Engineer: The target is superoxide dismutase from Actinomycetes: MTATGSDHTSPGNGIPGNPGPGPAILAAQQAAGVVAAKHRGDFAGAENLLAAMGDERTQARGFCLLAELALALVRTQTGQSMDDLVQELCLLMAEATHAGPPIAD

The starting minibinder is: SPEEDKKALVALFKVQARILIRFFKVPKDPRLDGIARLVKDALKNADKYTPEEIIAFLNKLISLAKKVGSPRLVDIIEQLKNIFIDVINPQ

Co-folded model of the target and the binder:
Amino acid sequence: MTATGSDHTSPGNGIPGNPGPGPAILAAQQAAGVVAAKHRGDFAGAENLLAAMGDERTQARGFCLLAELALALVRTQTGQSMDDLVQELCLLMAEATHAGPPIAD
Amino acid sequence: SPEEDKKALVALFKVQARILIRFFKVPKDPRLDGIARLVKDALKNADKYTPEEIIAFLNKLISLAKKVGSPRLVDIIEQLKNIFIDVINPQ
Repeated sequence: MTATGSDHTSPGNGIPGNPGPGPAILAAQQAAGVVAAKHRGDFAGAENLLAAMGDERTQARGFCLLAELALALVRTQTGQSMDDLVQELCLLMAEATHAGPPIAD
Repeated sequence: SPEEDKKALVALFKVQARILIRFFKVPKDPRLDGIARLVKDALKNADKYTPEEIIAFLNKLISLAKKVGSPRLVDIIEQLKNIFIDVINPQ
């Protein structure tokens, strides 16, 4: 029972032994790079960056973290609660998807 | 690695501190000057924080924001704390 680690510091609080927060934060940086490349019109570069992020789950986590931070930044300026901001964005997106025929009378 | 994870969490904290600093600029609210100074000091010294100390600092900011009566600031800091905790313990 003495083979380990009196020389090791404890791991951080409650880390389960998977890759930890580093990959999540890297994915968010890469997601920001994708957005920036698309903004500049470098679509091939954006595709390469997206592919380099990893699988779809990693991509989703990266964009989710980026979105959360970006929405927090917007809230510092608008004063909206998170729920109100998200609801507003969802309504705008719903209006865009309902660009069908004119409503009846 | 634990050391890489700590560096990443400190980087996230620095981003969050810079987001909070934007809150204090427009509109300026003198009741928040003490809190703003604490955030700026923490950003300057961020590399000295452990993840536990970052969470404790965020909790301290929440308590101070409640005492001053800024529910908008409370809500934003709570969001940032939840983002930080979720990065540490996903799910």

Analyst: Every structure and binding outcome here is a computed prediction, not a measurement.

Engineer: How does a binder with Ile19 to Asn, Phe23 to Tyr and Asp75 to Glu compare with the starting design?

Analyst: It is predicted to bind far more weakly, with no reliable pose. Originally, Ile19 and Phe23 in binder helix 1 cover target Leu69, Ala72, Leu73 and Thr76, while Asp75 in helix 4 forms a salt bridge with target Arg75. Polar Asn probably suits that greasy patch poorly, though any of the substitutions could contribute.

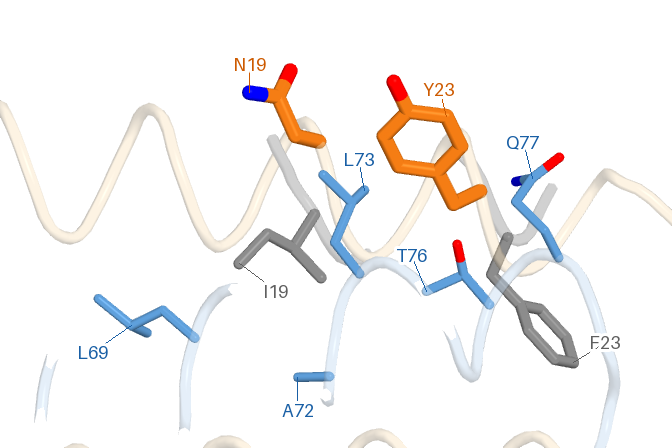
Ile19 to Asn and Phe23 to Tyr, overlaid on the earlier pose near target Leu69, Leu73 and Thr76, with old side chains gray, new ones orange and target residues blue. Only one of the repeated predictions is pictured each time, with dashes for its possible hydrogen bonds; the description keeps to bonds found in a majority of the models.

Engineer: Does Ile19 to Arg with Phe23 to Leu weaken binding?

Analyst: Yes, predicted binding falls, and the pose is uncertain. Arg may bring charge against target Leu69 and Leu73, and the smaller Leu may cover target Thr76 less well.

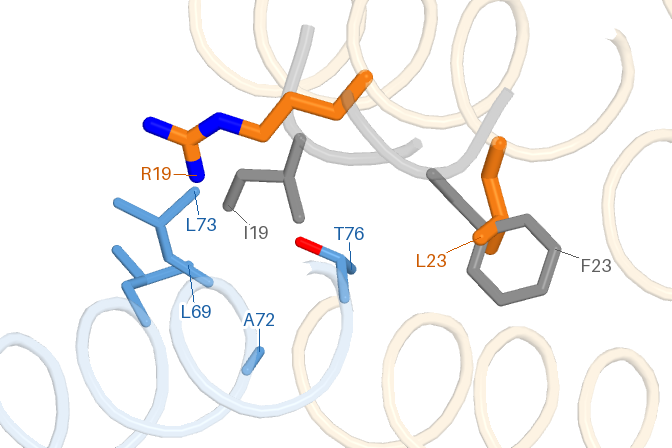
Ile19 to Arg and Phe23 to Leu, with target Leu69, Leu73 and Thr76.

Engineer: What would you expect from Val26 to Lys?

Analyst: Expect roughly unchanged binding, so Val stays. This helix 1 position trades a glancing contact with target Thr76 for one with Gln77, suggesting an edge with room for a charge.

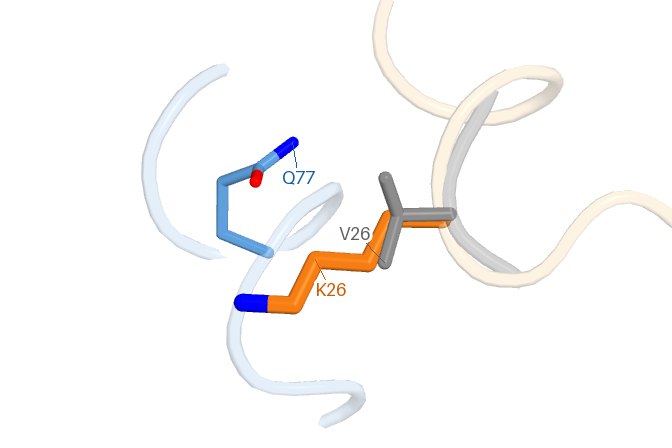
Val26 to Lys beside target Gln77.

Engineer: Is Ile55 to Leu with Ile76 to Ser an improvement?

Analyst: No, a predicted regression. Binder position 55, in helix 3, lies off the interface. Ile76 in helix 4 rests against target Arg75 and Thr76, whereas Ser only grazes Arg75, and binder Ile19 also loses target Leu69. Reduced packing is a plausible cause.

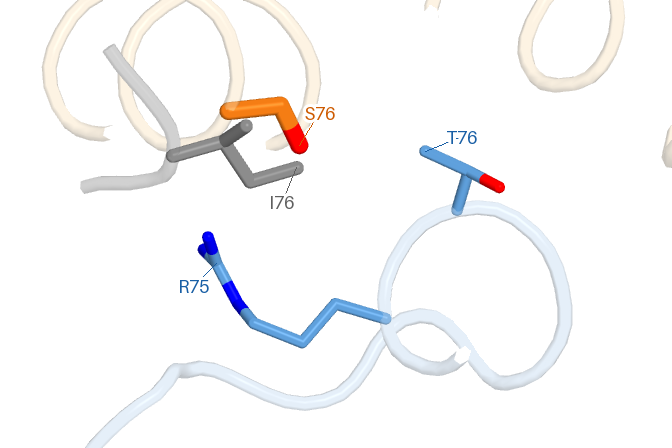
Ile76 to Ser beside target Arg75 and Thr76.

Engineer: Claim: Arg22 to Ile, Glu52 to Gln and Ile83 to His make a better binder. Agree?

Analyst: Disagree; modelled binding is far worse, without a dependable pose. Binder Arg22 originally meets target Leu73, and binder Glu52 has no steady partner. Ile83 in helix 4 lies against target Glu68 and Leu69, where a polar ring may fit badly.

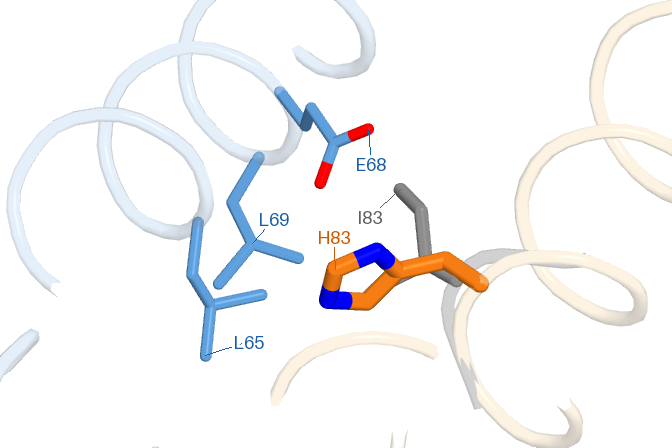
Ile83 to His, overlaid on the earlier pose near target Leu65, Glu68 and Leu69.

Engineer: Describe the variant with Ile19 to Ser, Glu52 to Tyr and Ile83 to Tyr.

Analyst: It is predicted to bind far more weakly and cannot be placed confidently. Both isoleucines that meet target Leu69 are replaced, one by a small polar residue and one by a bulky ring, which probably disrupts the hydrophobic center.

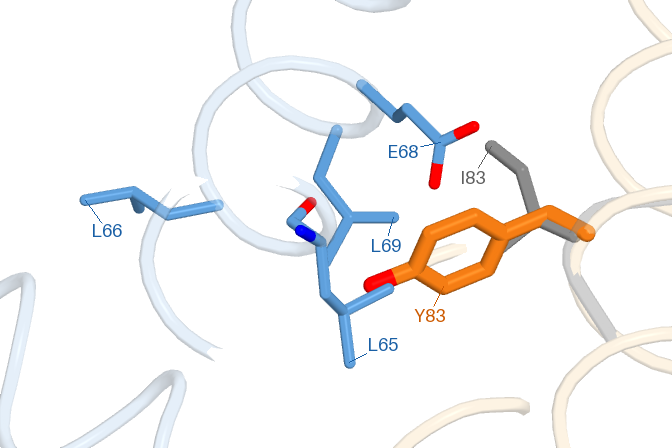
Ile83 to Tyr, overlaid on the earlier pose near target Leu65, Glu68 and Leu69.

Engineer: Do Leu9 to Glu, Ile19 to Leu and Arg72 to Gln weaken binding?

Analyst: Yes, severely in the prediction, leaving no trustworthy pose. Binder Leu9 originally touches target Pro21, and binder Arg72 touches target Gly79. A charge beside proline's nonpolar ring could be costly, as could altered branching at binder position 19.

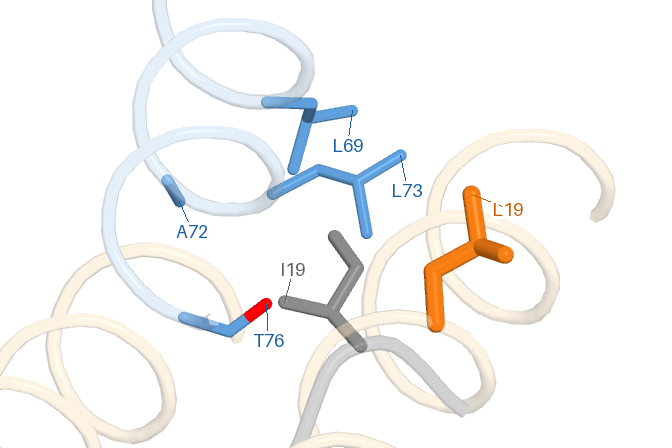
Ile19 to Leu, overlaid on the earlier pose near target Leu69, Ala72 and Leu73.

Engineer: What should I expect from Ala17 to Leu, Lys28 to Gly and Ile76 to Leu?

Analyst: Expect about the same binding, so the starting design stays. Binder positions 17 and 28 make no lasting contact, and Leu76 only brushes target Ala72, Arg75 and Thr76. Set beside the Ser variant, this hints that hydrophobic bulk matters more there than exact shape.

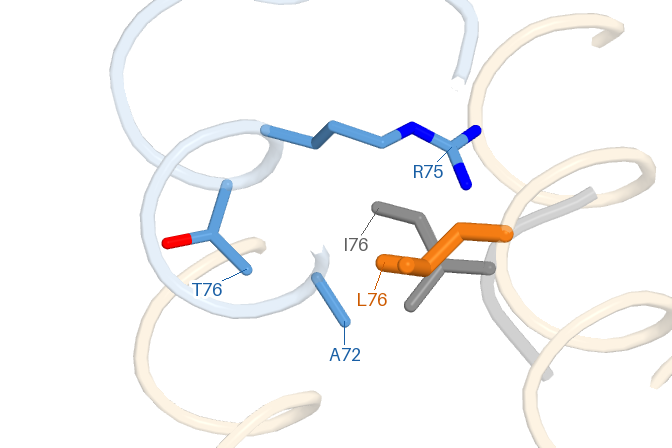
Ile76 to Leu with target Ala72, Arg75 and Thr76.

Engineer: Does Asp5 to Glu with Arg22 to Leu improve binding?

Analyst: No, it is a large predicted regression with an unresolved pose. Asp5 in binder helix 1 lies against target Gly20 and Pro21 and hydrogen-bonds to the Gly22 backbone. The longer Glu may spoil that geometry, but its effect cannot be separated from that of binder Leu22.

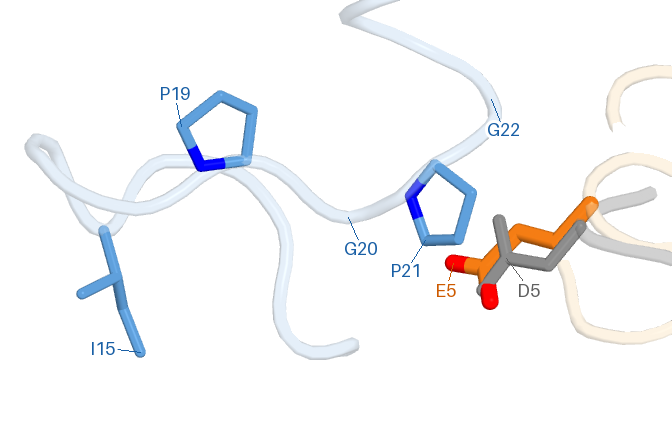
Asp5 to Glu near target Gly20, Pro21 and Gly22.

Engineer: Claim: Ile55 to Tyr, Ile83 to Val and Val87 to Leu give tighter binding. Agree?

Analyst: Disagree; computed binding is worse. Binder position 55 remains off the interface. In helix 4, the shorter Val83 loses target Leu69, and Leu87 loses target Pro21. Binder Ala8 and Leu12 also lose target Ile25, suggesting looser packing across both helices.

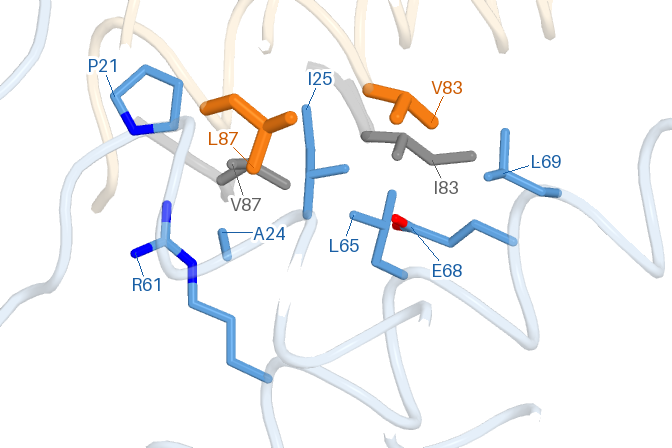
Val87 to Leu and Ile83 to Val, with target Pro21, Ile25, Leu65 and Leu69.

Engineer: How does Ala11 to Ser compare?

Analyst: It is predicted to bind more tightly and becomes the best design so far. Neither residue at this helix 1 position steadily contacts the target. Binder Arg22 gains a backbone hydrogen bond with target Gln77, but no direct contact explains the gain.

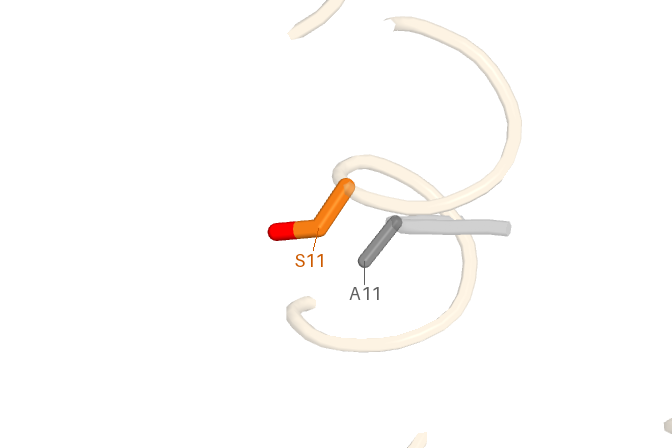
Ala11 to Ser, with no target residue close enough to draw.

Engineer: With Ser11 kept, does Val87 to Tyr weaken binding?

Analyst: Yes, the prediction is weaker. Val fits against target Pro21, Ile25 and Leu65, while Tyr meets Ala24 and Leu65. Binder Gln79 loses target Ala72 and its hydrogen bond to the Glu68 backbone, and binder Ile83 loses target Leu69. The larger ring may displace helix 4.

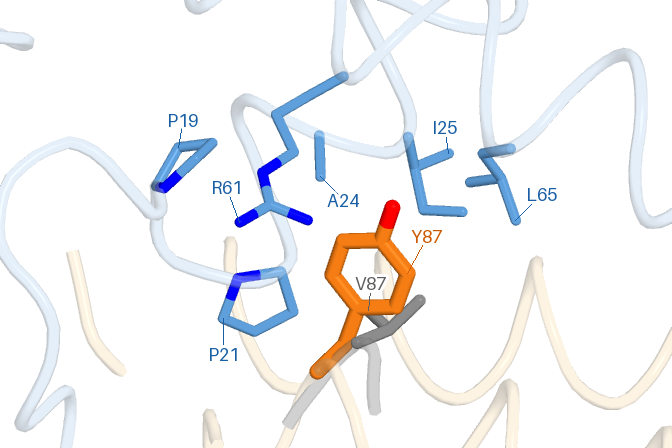
Val87 to Tyr with target Pro21, Ala24, Ile25 and Leu65.

Engineer: What would you expect from Phe23 to Gln?

Analyst: Expect far weaker binding, with no convincing pose. This lone substitution removes the ring that covers target Thr76, and a flexible polar amide apparently cannot replace it.

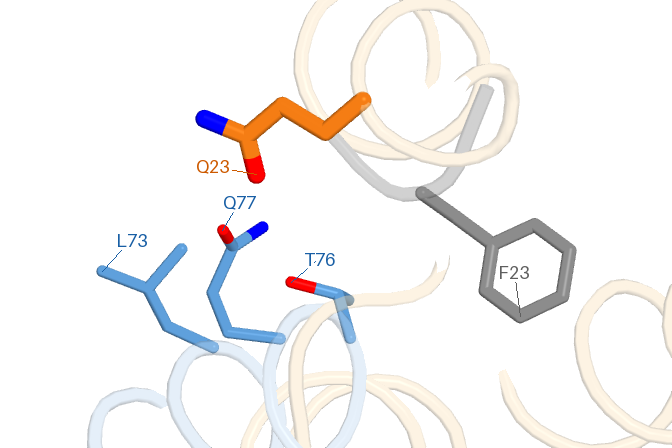
Phe23 to Gln, overlaid on the earlier pose near target Leu73, Thr76 and Gln77.

Engineer: Is Arg22 to Glu with Val26 to Lys an improvement?

Analyst: Yes, a predicted improvement, and both are kept. Binder Glu22 still lies against target Leu73 but lacks the hydrogen bond with Gln77, and binder Lys26 has no steady contact, so contacts leave the gain unexplained. Lys26 alone is neutral in the starting design, which points to Glu22 or the pair. Opposite charges a turn apart might stabilize helix 1.

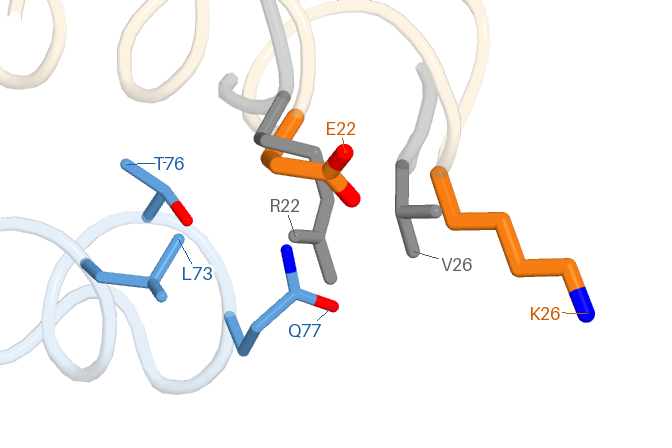
Arg22 to Glu and Val26 to Lys, with target Leu73, Thr76 and Gln77.

Engineer: Claim: Val87 to Tyr improves this updated design. Agree?

Analyst: Disagree; predicted binding drops again. Tyr keeps target Ile25 and Leu65, adds Ala24 and hydrogen-bonds to the Arg61 backbone. However, it gives up target Pro21, and binder Ile83 again loses target Leu69.

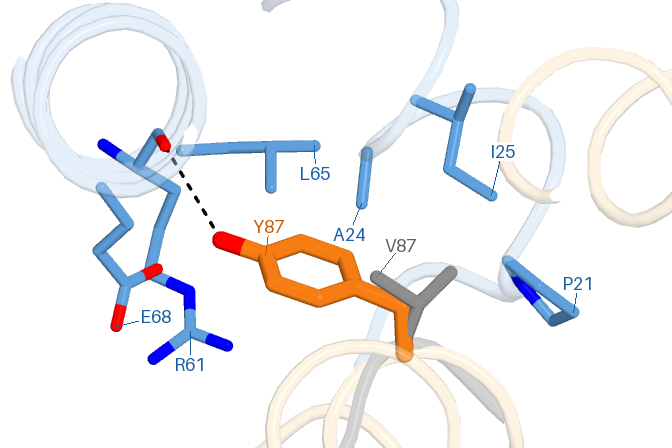
Val87 to Tyr with target Ala24, Ile25, Arg61 and Leu65.

Engineer: Describe the variant combining Arg37 to Glu, Val87 to Tyr and Ile88 to Ala.

Analyst: It is predicted to bind more tightly than the best design so far, and all three carry forward. Binder Tyr87 nestles against target Ala24, Arg61 and Leu65, hydrogen-bonding to the backbones of the latter two. Binder Asp86 gains a salt bridge and backbone hydrogen bond with target Arg61, although binder Ile83 still loses target Leu69.

Since Tyr alone fares worse, its companions seem to matter. Binder Ala88, which skims target Pro21, may make room, but Glu37 in binder helix 2 could contribute without touching the target.

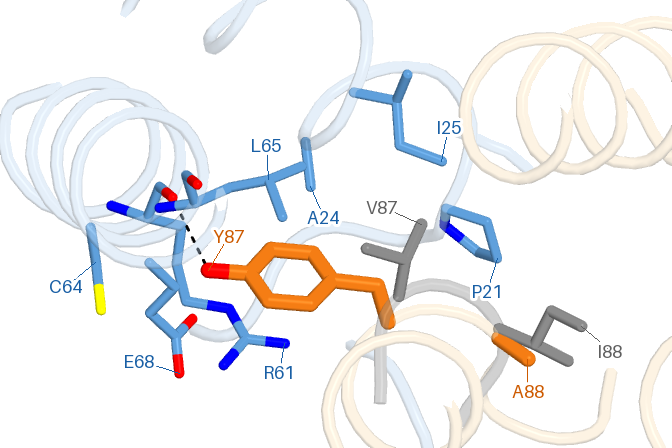
Val87 to Tyr and Ile88 to Ala, with target Pro21, Ala24, Arg61 and Leu65.

Engineer: Do Ala8 to Tyr, Gln16 to Ile and Asn89 to Tyr weaken binding?

Analyst: Yes, modelled binding weakens. Binder Tyr8 extends beyond target Ile25 to Gly22, Leu26 and Gln29. Binder position 16 loses a faint contact with target Leu69, and loop position 89 stays unengaged. The added contacts do not explain the loss, though crowding is possible.

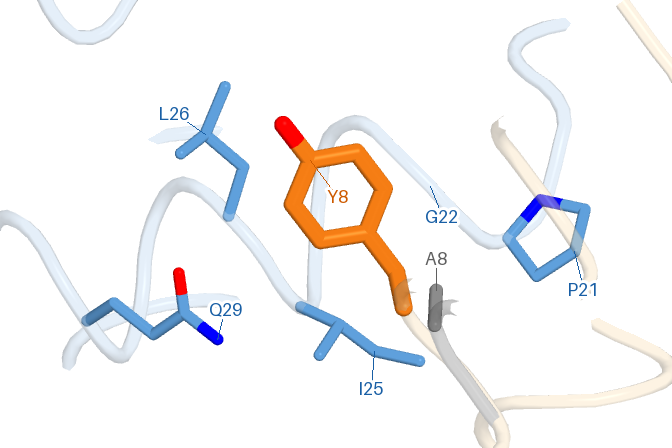
Ala8 to Tyr with target Gly22, Ile25, Leu26 and Gln29.

Engineer: What would you expect from Pro27 to Glu?

Analyst: Expect stronger binding, so Glu is kept. Neither residue steadily touches the target, so contacts offer no explanation. Proline lacks a backbone amide hydrogen, and replacing it may steady the end of binder helix 1.

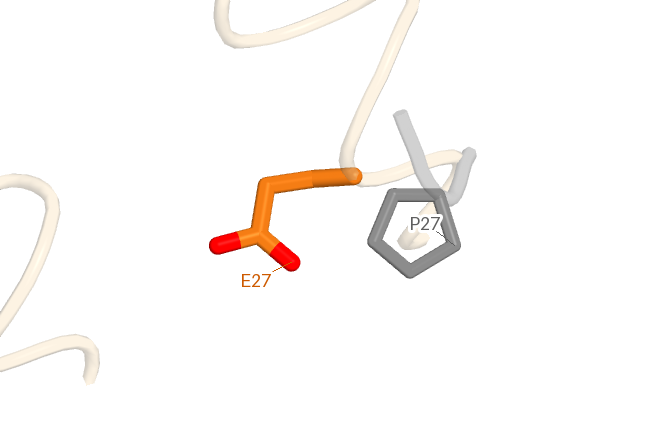
Pro27 to Glu, with no target residue close enough to draw.

Engineer: Which design is best overall?

Analyst: The one carrying Ala11 to Ser, Arg22 to Glu, Val26 to Lys, Pro27 to Glu, Arg37 to Glu, Val87 to Tyr and Ile88 to Ala. It has a confidently modelled interface and is predicted to bind far better than the start.

Its sequence is: SPEEDKKALVSLFKVQARILIEFFKKEKDPRLDGIAELVKDALKNADKYTPEEIIAFLNKLISLAKKVGSPRLVDIIEQLKNIFIDYANPQ

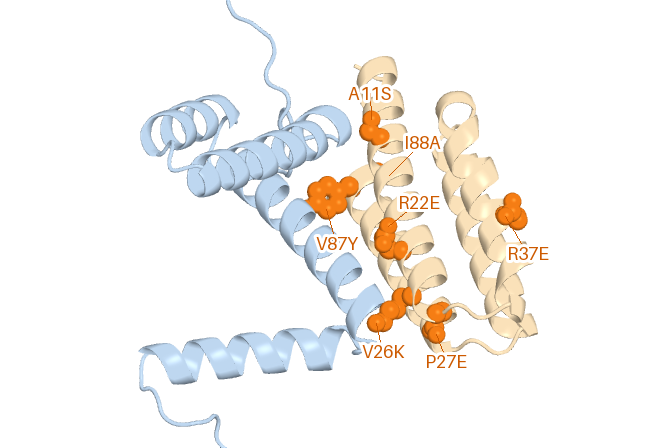
The final complex, with the target pale blue, the binder pale orange and substituted side chains as orange spheres.

Engineer: What does this target want from a binder?

Analyst: The predictions favor a largely hydrophobic face on helices 1 and 4. Binder Ala8, Leu9 and Leu12 cover target Ile25; binder Ile19 covers target Leu69, Ala72 and Leu73; binder Phe23 and Ile76 meet target Thr76; and binder Ile83 rests on target Glu68.

Polar contacts surround that face: binder Asp5 with the target Gly22 backbone, binder Asp75 and Gln79 with target Arg75, and binder Asp86 with target Arg61. At or beyond the binder's rim, Ser11, Glu27 and Glu22 with Lys26 are favored. Tyr87 is favored only alongside Ala88 and Glu37; otherwise Val does better.

The predictions argue directly against Gln at binder position 23. Less certainly, because the substitutions come in groups, they discourage polar or charged residues at 9, 19, 76 and 83, a longer acid at 5, and a bulky ring at 8.